# Design review of an antibody Fv against thioredoxin

The target was bacterial thioredoxin: MSEDSATVAVTDDSFSTDVLGSSKPVLVDFWATWCGPCKMVAPVLEEIAAEKGDQLTVAKIDVDVDANPATARDFQVVSIPTMILFKDGAPVKRIVGAKGKAALLRELSDAL

The starting Fv, numbered sequentially along each chain, was: VH: EVTLKESGPALVKPTQTLTLTCTFSGFLFNYIFLGLGWIRQPPGKALEWLANIYAKDDKYYNPSLKNRLTISKDTSKNQVVLTMTNMDPVDTATYYCARMKSNVIFVWGQGTMVTVSS VL: DIQMTQSPSSLSASVGDRVTITCLASEDINGNLAWYQQKPGKAPKLLIYAADDLESGVPSRFSGSGSGTDYTLTISSLQPEDFATYYCQQAEETPLTFGGGTKVEIK

A model of the two together, with the target as the first chain:
């Protein structure tokens, strides 16, 4: 059992394979270290990833200019945190802003 | 290496318009969360935010000064320009250019002192 | 608009002392708080962003903490080069606002 994290890191280079090519739905968290609200949503995403792992992959992409600057532009992410649910290679749900666990699960329930 | 250099007049008379230019280098101003902005500091006093401009040309102004401020960019010259109208002696301050990720200032210019007096 | 109340306005301390500076926001700023150090005659320098993350090159004796409206900068063992004025800044929403500053003087 992993002690570190139930979420997985993805990059600009791995996004096509790990998110768009995934056989499971992937919830992608667009975040950066300088984003205070992003740090507040991170533990909620770890809980969801641990509980929903057979239905859903929870991925995180650091969108800082020195990390992964391209994918946020490609998916028109203009504020963070933003979470996008991808299913069969396409974005199907967009959740903008920090949310609590119950709110996130409600947003995801009709798309899973 | 990221650099920011402010330029403009050191002395302005009351009622005149101040134009300050920030010339930047070491990065492209095309990243969506990257901003450039202006902060001022009167001698011996606290910092005051004036304006930001972002790569997609979104502009934000301090509402206490909003009718006096204009911020613009000229990407061909790597410059951001602040114009402030109707200068008054209370506007005497050091003016700093700033490079931001979202609303956090990661790089400050060295600043330029502007004195407003007759 | 979000007002930032910073305290104390000044303090004197000895080398090696633990120094604590407080910022109170008038509204929840969701951890969007930065701390800056300004030495006399110099531009400010970022120390901490997102309430508790150290900027690259900042000594580990500096730390940030807090959430909601209450935030703290701590210098665990004051050094002679830490003589400066410190400012907090909320990054939650425009207009961006700074605390009034805390001048740290060496006894």
């Amino acid at each position: 059992m992993s002690e570190d994290s139930a979420t997985v890191a993805v990059t600009d280079d791995s996004f096509s394979t790990d998110v768009l090519g995934s056989s499971k739905p992937v919830l992608v968290d667009f975040w950066a270290t300088w984003c205070g609200p992003c740090k507040m949503v991170a533990p909620v995403l770890e809980e969801i990833a641990a509980e929903k792992g057979d239905q859903l992959t929870v991925a995180k992409i650091d969108v800082d200019v020195d990390a992964n600057p391209a994918t946020a532009r490609d998916f028109q992410v203009v504020s963070i945190p933003t979470m996008i649910l991808f299913k069969d290679g396409a974005p199907v749900k967009r959740i903008v802003g920090a949310k609590g666990k119950a709110a996130l699960l409600r947003e995801l329930s009709d798309a899973l | 290496e990221v650099t920011l250099k402010e330029s403009g007049p050191a002395l302005v008379k009351p009622t005149q318009t101040l134009t300050l230019t920030c010339t930047f280098s070491g990065f492209l101003f095309n990243y969506i969360f990257l901003g450039l902005g202006w902060i001022r500091q009167p001698p011996g006093k606290a910092l005051e935010w004036l304006a930001n401009i972002y790569a997609k040309d979104d502009k934000y102004y301090n509402p206490s000064l909003k009718n006096r401020l204009t911020i613009s960019k000229d990407t061909s010259k790597n410059q951001v320009v602040l114009t402030m109208t109707n200068m008054d002696p209370v506007d005497t301050a050091t003016y700093y250019c700033a490079r931001m990720k979202s609303n956090v200032i990661f790089v400050w210019g060295q600043g330029t002192m502007v004195t407003v007096s007759s | 608009d979000i007002q930032m109340t910073q305290s104390p306005s000044s303090l004197s301390a000895s080398v090696g002392d633990r120094v604590t500076i407080t910022c109170l926001a008038s509204e929840d700023i969701n951890g969007n708080l930065a701390w800056y150090q300004q030495k006399p005659g110099k531009a400010p320098k970022l120390l901490i962003y997102a309430a508790d993350d150290l900027e690259s090159g900042v000594p580990s004796r500096f730390s940030g903490s807090g959430s909601g409206t209450d935030y703290t900068l701590t210098i665990s063992s004051l050094q002679p080069e830490d003589f400066a004025t410190y400012y907090c800044q909320q990054a939650e929403e425009t207009p961006l606002t700074f605390g009034g500053g805390t001048k740290v003087e060496i006894k």

All structures and binding effects described here were predicted by computation, not measured at the bench.

1. With heavy F33M, the Fv was predicted to be a looser partner than the starting design. F33 had packed against target W34, V63, V78, S79 and I80, whereas the variant could not be placed reliably. A flexible methionine probably filled this largely hydrophobic site less well than a flat ring.

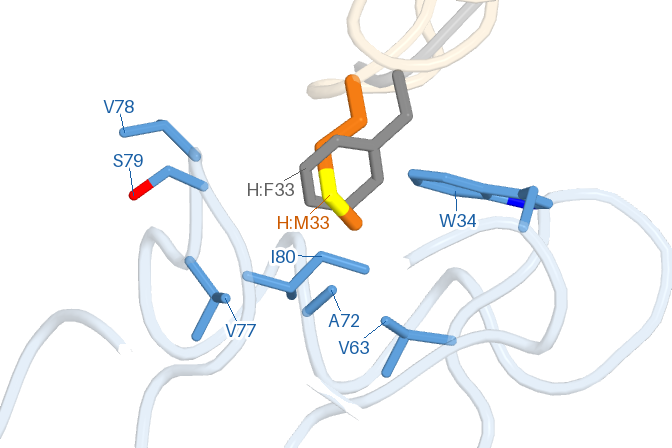
Heavy F33M near target W34, V63 and I80, with the old side chain gray, the new one orange and target residues blue. Throughout, dashed lines are the polar contacts of just the one model drawn; the discussion ignores those that don't recur across predictions.

2. Once heavy Y31N was in the sequence, predicted affinity was lower. Y31 had hydrogen-bonded to the backbone of target V63 and V65 and rested against D64, V65 and P69. No dependable pose emerged, but asparagine was probably too small to cover that surface.

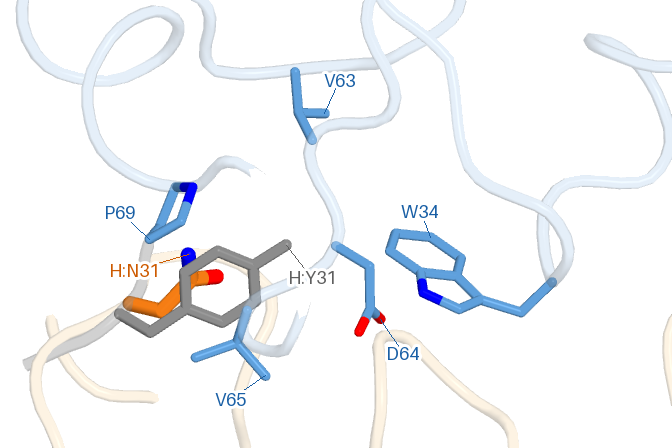
Heavy Y31N near target V63, D64, V65 and P69.

3. For heavy F33H + light Y49L, expected binding was weaker than the starting design's. The mutations put a smaller, polar ring at the hydrophobic F33 site and removed a framework tyrosine that had lain against target T33 and W34. Either could have been responsible, and the new contacts were uncertain.

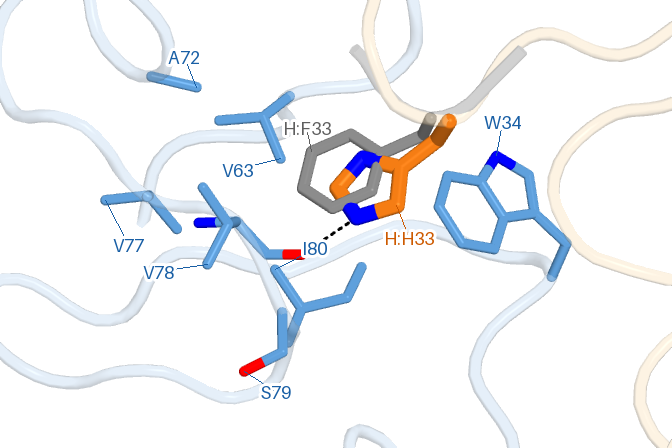
Heavy F33H near target W34, V63, V78 and I80.

4. Heavy K101E + light N32D had far lower computed affinity. Heavy K101 had formed salt bridges with target D64 and D66, while light N32 had contacted target G36 and P37. The variant's pose was unresolved. Repulsion between the new glutamate and the target aspartates was plausible, although this pair alone could not establish it.

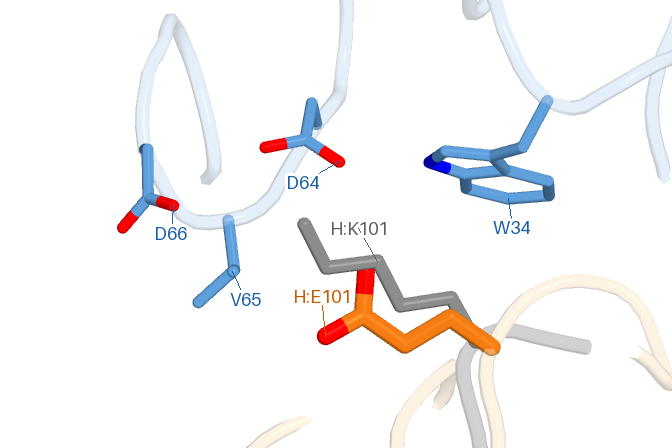
Heavy K101E, laid onto the earlier design's pose, near target W34, D64 and D66.

5. Modelled binding by the heavy I32M variant resembled that of the starting design, which remained the current lead. The side chain traded target V78 for A72 and R73. Heavy L34 gained packing against target V65 and light Y49 a hydrogen bond to target T33, while heavy Y31 lost its target D64 contact and V65 backbone bond. These shifts may have cancelled out.

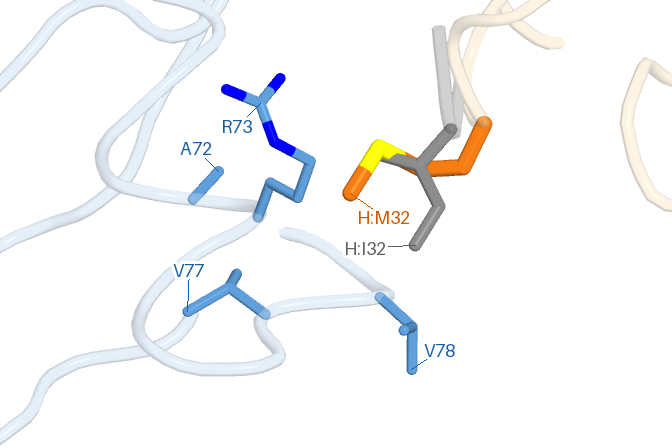
Heavy I32M near target A72, R73 and V78.

6. Heavy I32R was predicted to make the Fv a far looser partner, and it gave no trustworthy pose. Since methionine had been tolerated, the likely difficulty was arginine's charge and bulk beside hydrophobic target V78, where isoleucine had rested.

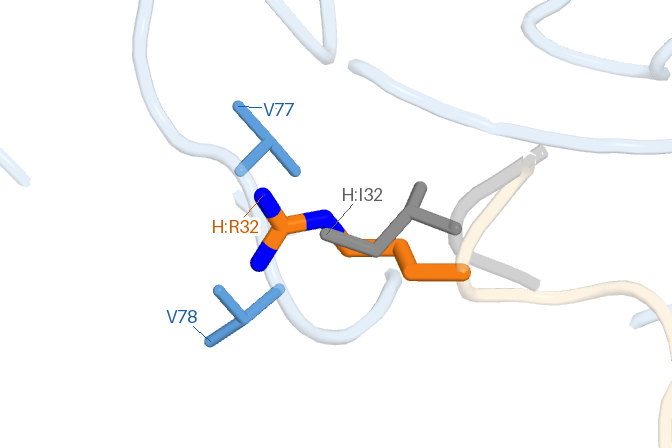
Heavy I32R near target V77 and V78.

7. With light N32D alone, predicted affinity was higher, and this variant became the current lead. Aspartate kept the hydrogen bond to the target G36 backbone and the packing against P37, while heavy I32 lost contact with target V78. The contacts did not explain the gain, but the result pointed to heavy K101E as the liability in variant 4.

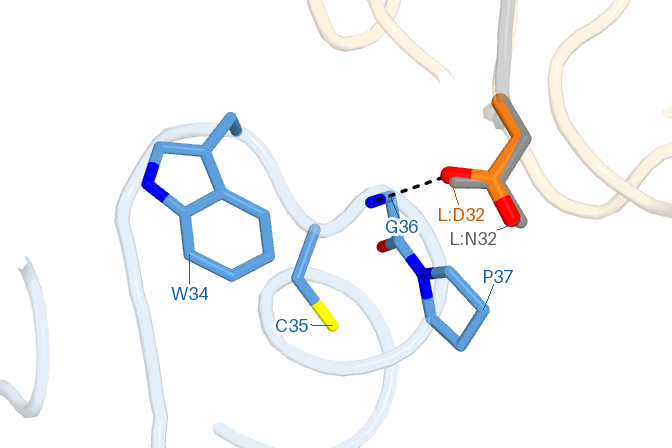
Light N32D near target G36 and P37.

8. For heavy K56D + light N30D, expected binding was on par with the current lead's, and neither mutation was kept. Heavy K56 had only grazed target V78, and its replacement made no lasting contact. Light D30 lay against target P37 and M40 just as asparagine had, so the interface changed little.

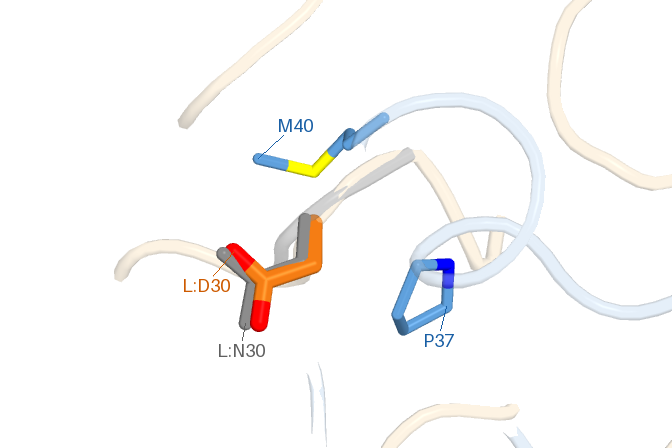
Light N30D near target P37 and M40.

9. Heavy S102G had higher computed affinity and was carried forward. Serine had packed against target W34, which glycine only brushed, and heavy I32 regained target V78. Removing the side chain may have let CDR-H3 settle more comfortably around the tryptophan.

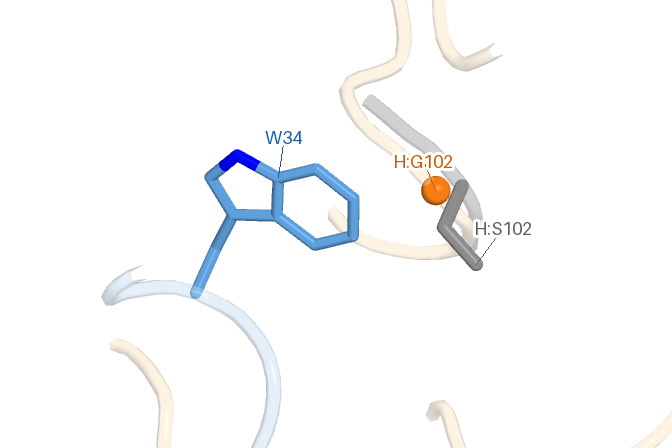
Heavy S102G near target W34.

10. Modelled binding by heavy F33Y + light G31T trailed that of the current lead. Both new residues gained backbone hydrogen bonds, heavy Y33 to target V77 and light T31 to target G36. However, the ring exchanged its packing against target V77, V78 and S79 for A72, and heavy I32 lost V78. The new bonds may not have repaid the lost packing, though neither mutation was tested alone.

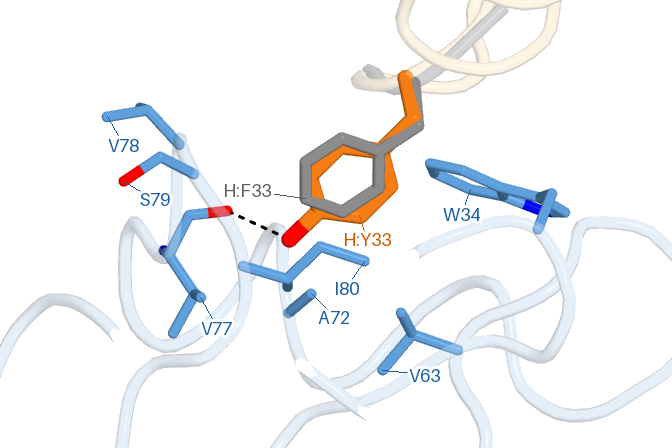
Heavy F33Y near target W34, A72, V77 and V78.

11. Heavy F33Q was predicted to give a far looser partner. Phenylalanine had reached target W34, V63 and the stretch from V77 to I80, but glutamine retained only W34. Light A50 also lost its packing against target K39. New contacts from heavy Y31 to target A72 and light Y49 to target T33 apparently could not offset a poorly filled hydrophobic site.

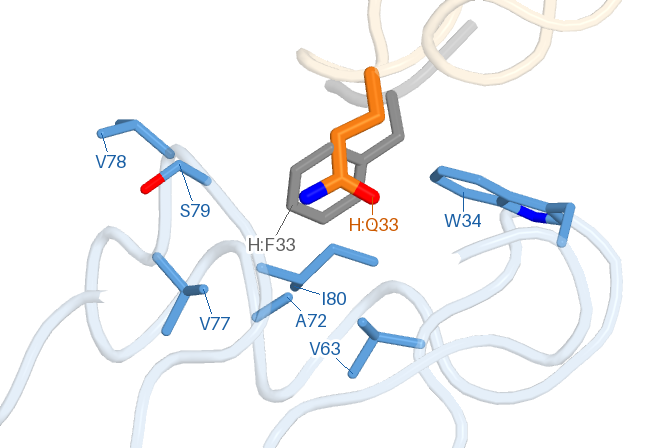
Heavy F33Q near target W34, V63, V77 and I80.

12. Once heavy K101N was introduced, predicted affinity was far lower. Asparagine still touched target W34, but the salt bridges to D64 and D66 disappeared. Light N30 and A50 also lost packing against target M40 and K39, respectively. Such a cost from a neutral replacement suggested that lysine's charge and reach were valuable in themselves.

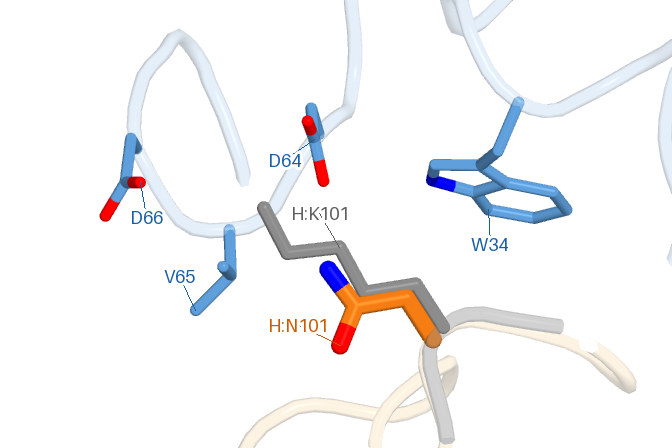
Heavy K101N near target W34, D64 and D66.

13. For heavy Y31N, now made in the current lead, expected binding was again weaker. Asparagine bonded to the backbone of target D64 instead of V63 and kept V65, but no longer reached P69. Heavy K101 lost its salt bridge to target D66, and heavy I32 lost target V78. The tyrosine therefore seemed to support neighbouring contacts as well as its own.

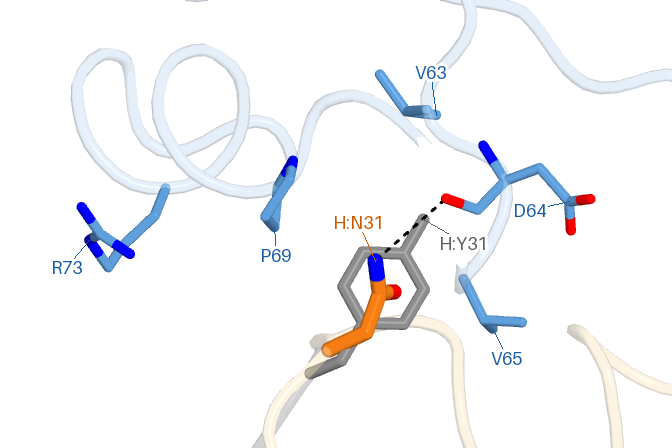
Heavy Y31N near target V63, D64, V65 and P69.

14. Heavy F106V + light E92W had far lower computed affinity. Light W92 packed against target P37, which glutamate had scarcely met, but heavy V106 lost the phenylalanine's contact with target W34, and light A50 lost W34 too. Uncovering that target tryptophan was the likelier cause, although the two mutations were not separated.

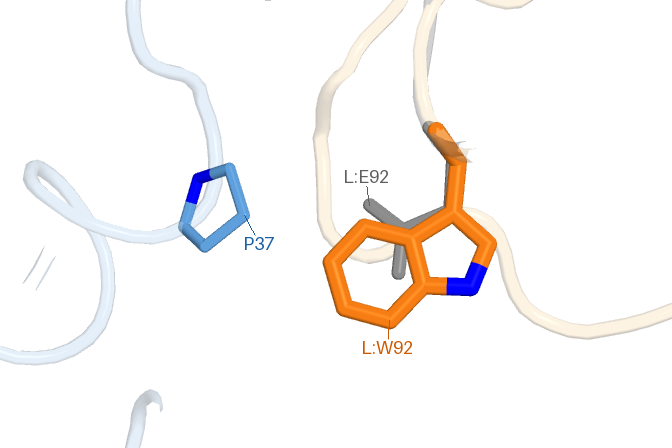
Light E92W near target P37.

15. Modelled binding by the light N30M variant surpassed that of the current lead, which it replaced. Methionine touched the same target residues as asparagine, P37 and M40. Both are nonpolar, so a hydrophobic side chain probably suited them better, consistent with the lack of gain from the pair containing light N30D.

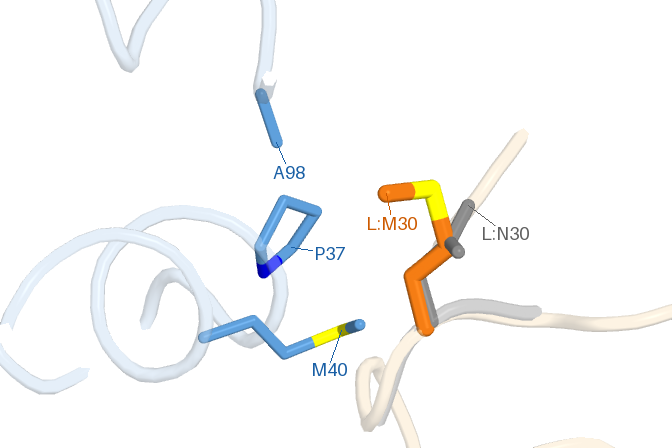
Light N30M near target P37, M40 and A98.

16. With heavy L28V + light G31L, the Fv was predicted to be a tighter partner, and both mutations were kept. Heavy position 28 made no persistent target contact before or after. Light G31 had only skimmed target G36, whereas leucine packed against G36 and M40. That added packing was a plausible explanation, but an indirect contribution from heavy V28 could not be excluded.

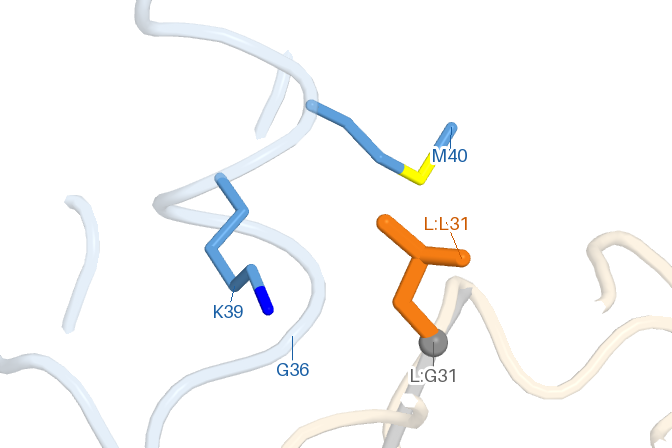
Light G31L near target G36, K39 and M40.

Variant 16 was the best design overall, with predicted binding far stronger than the starting design's and a confidently modelled interface. It carried heavy L28V + heavy S102G + light N30M + light G31L + light N32D.

Its sequence was: VH: EVTLKESGPALVKPTQTLTLTCTFSGFVFNYIFLGLGWIRQPPGKALEWLANIYAKDDKYYNPSLKNRLTISKDTSKNQVVLTMTNMDPVDTATYYCARMKGNVIFVWGQGTMVTVSS VL: DIQMTQSPSSLSASVGDRVTITCLASEDIMLDLAWYQQKPGKAPKLLIYAADDLESGVPSRFSGSGSGTDYTLTISSLQPEDFATYYCQQAEETPLTFGGGTKVEIK

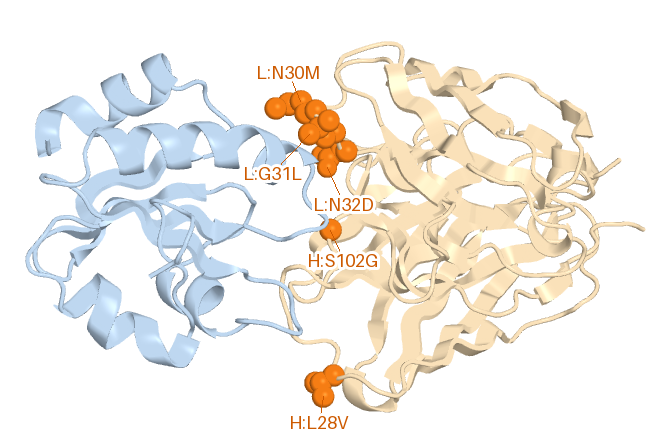
The final complex, with the target pale blue, the binder pale orange and side chains that differ from the start as orange spheres.

Taken together, the predictions favored a binder that surrounded target W34 with aromatic side chains at heavy F33, heavy F106 and light Y49. The evidence was firmest for F33, which also covered target V63 and V77 to I80; the other two were changed only in pairs. Beside this core, the models preferred a long, positive side chain at heavy 101 for target D64 and D66, and tyrosine at heavy 31 for both backbone bonding and packing. Heavy 32 accepted isoleucine or methionine, and heavy 102 did better as glycine.

On the light chain, the predictions favored aspartate at 32 and hydrophobic residues facing target G36, P37 and M40: methionine at light 30 and, less certainly, leucine at light 31. Light D52 and D53 formed salt bridges with target K39 in both the starting and final designs but were never varied. The changes to avoid, on these predictions, were neutralizing or reversing the charge at heavy 101, placing arginine at heavy 32, and trading the interface's aromatic rings for smaller or more polar side chains.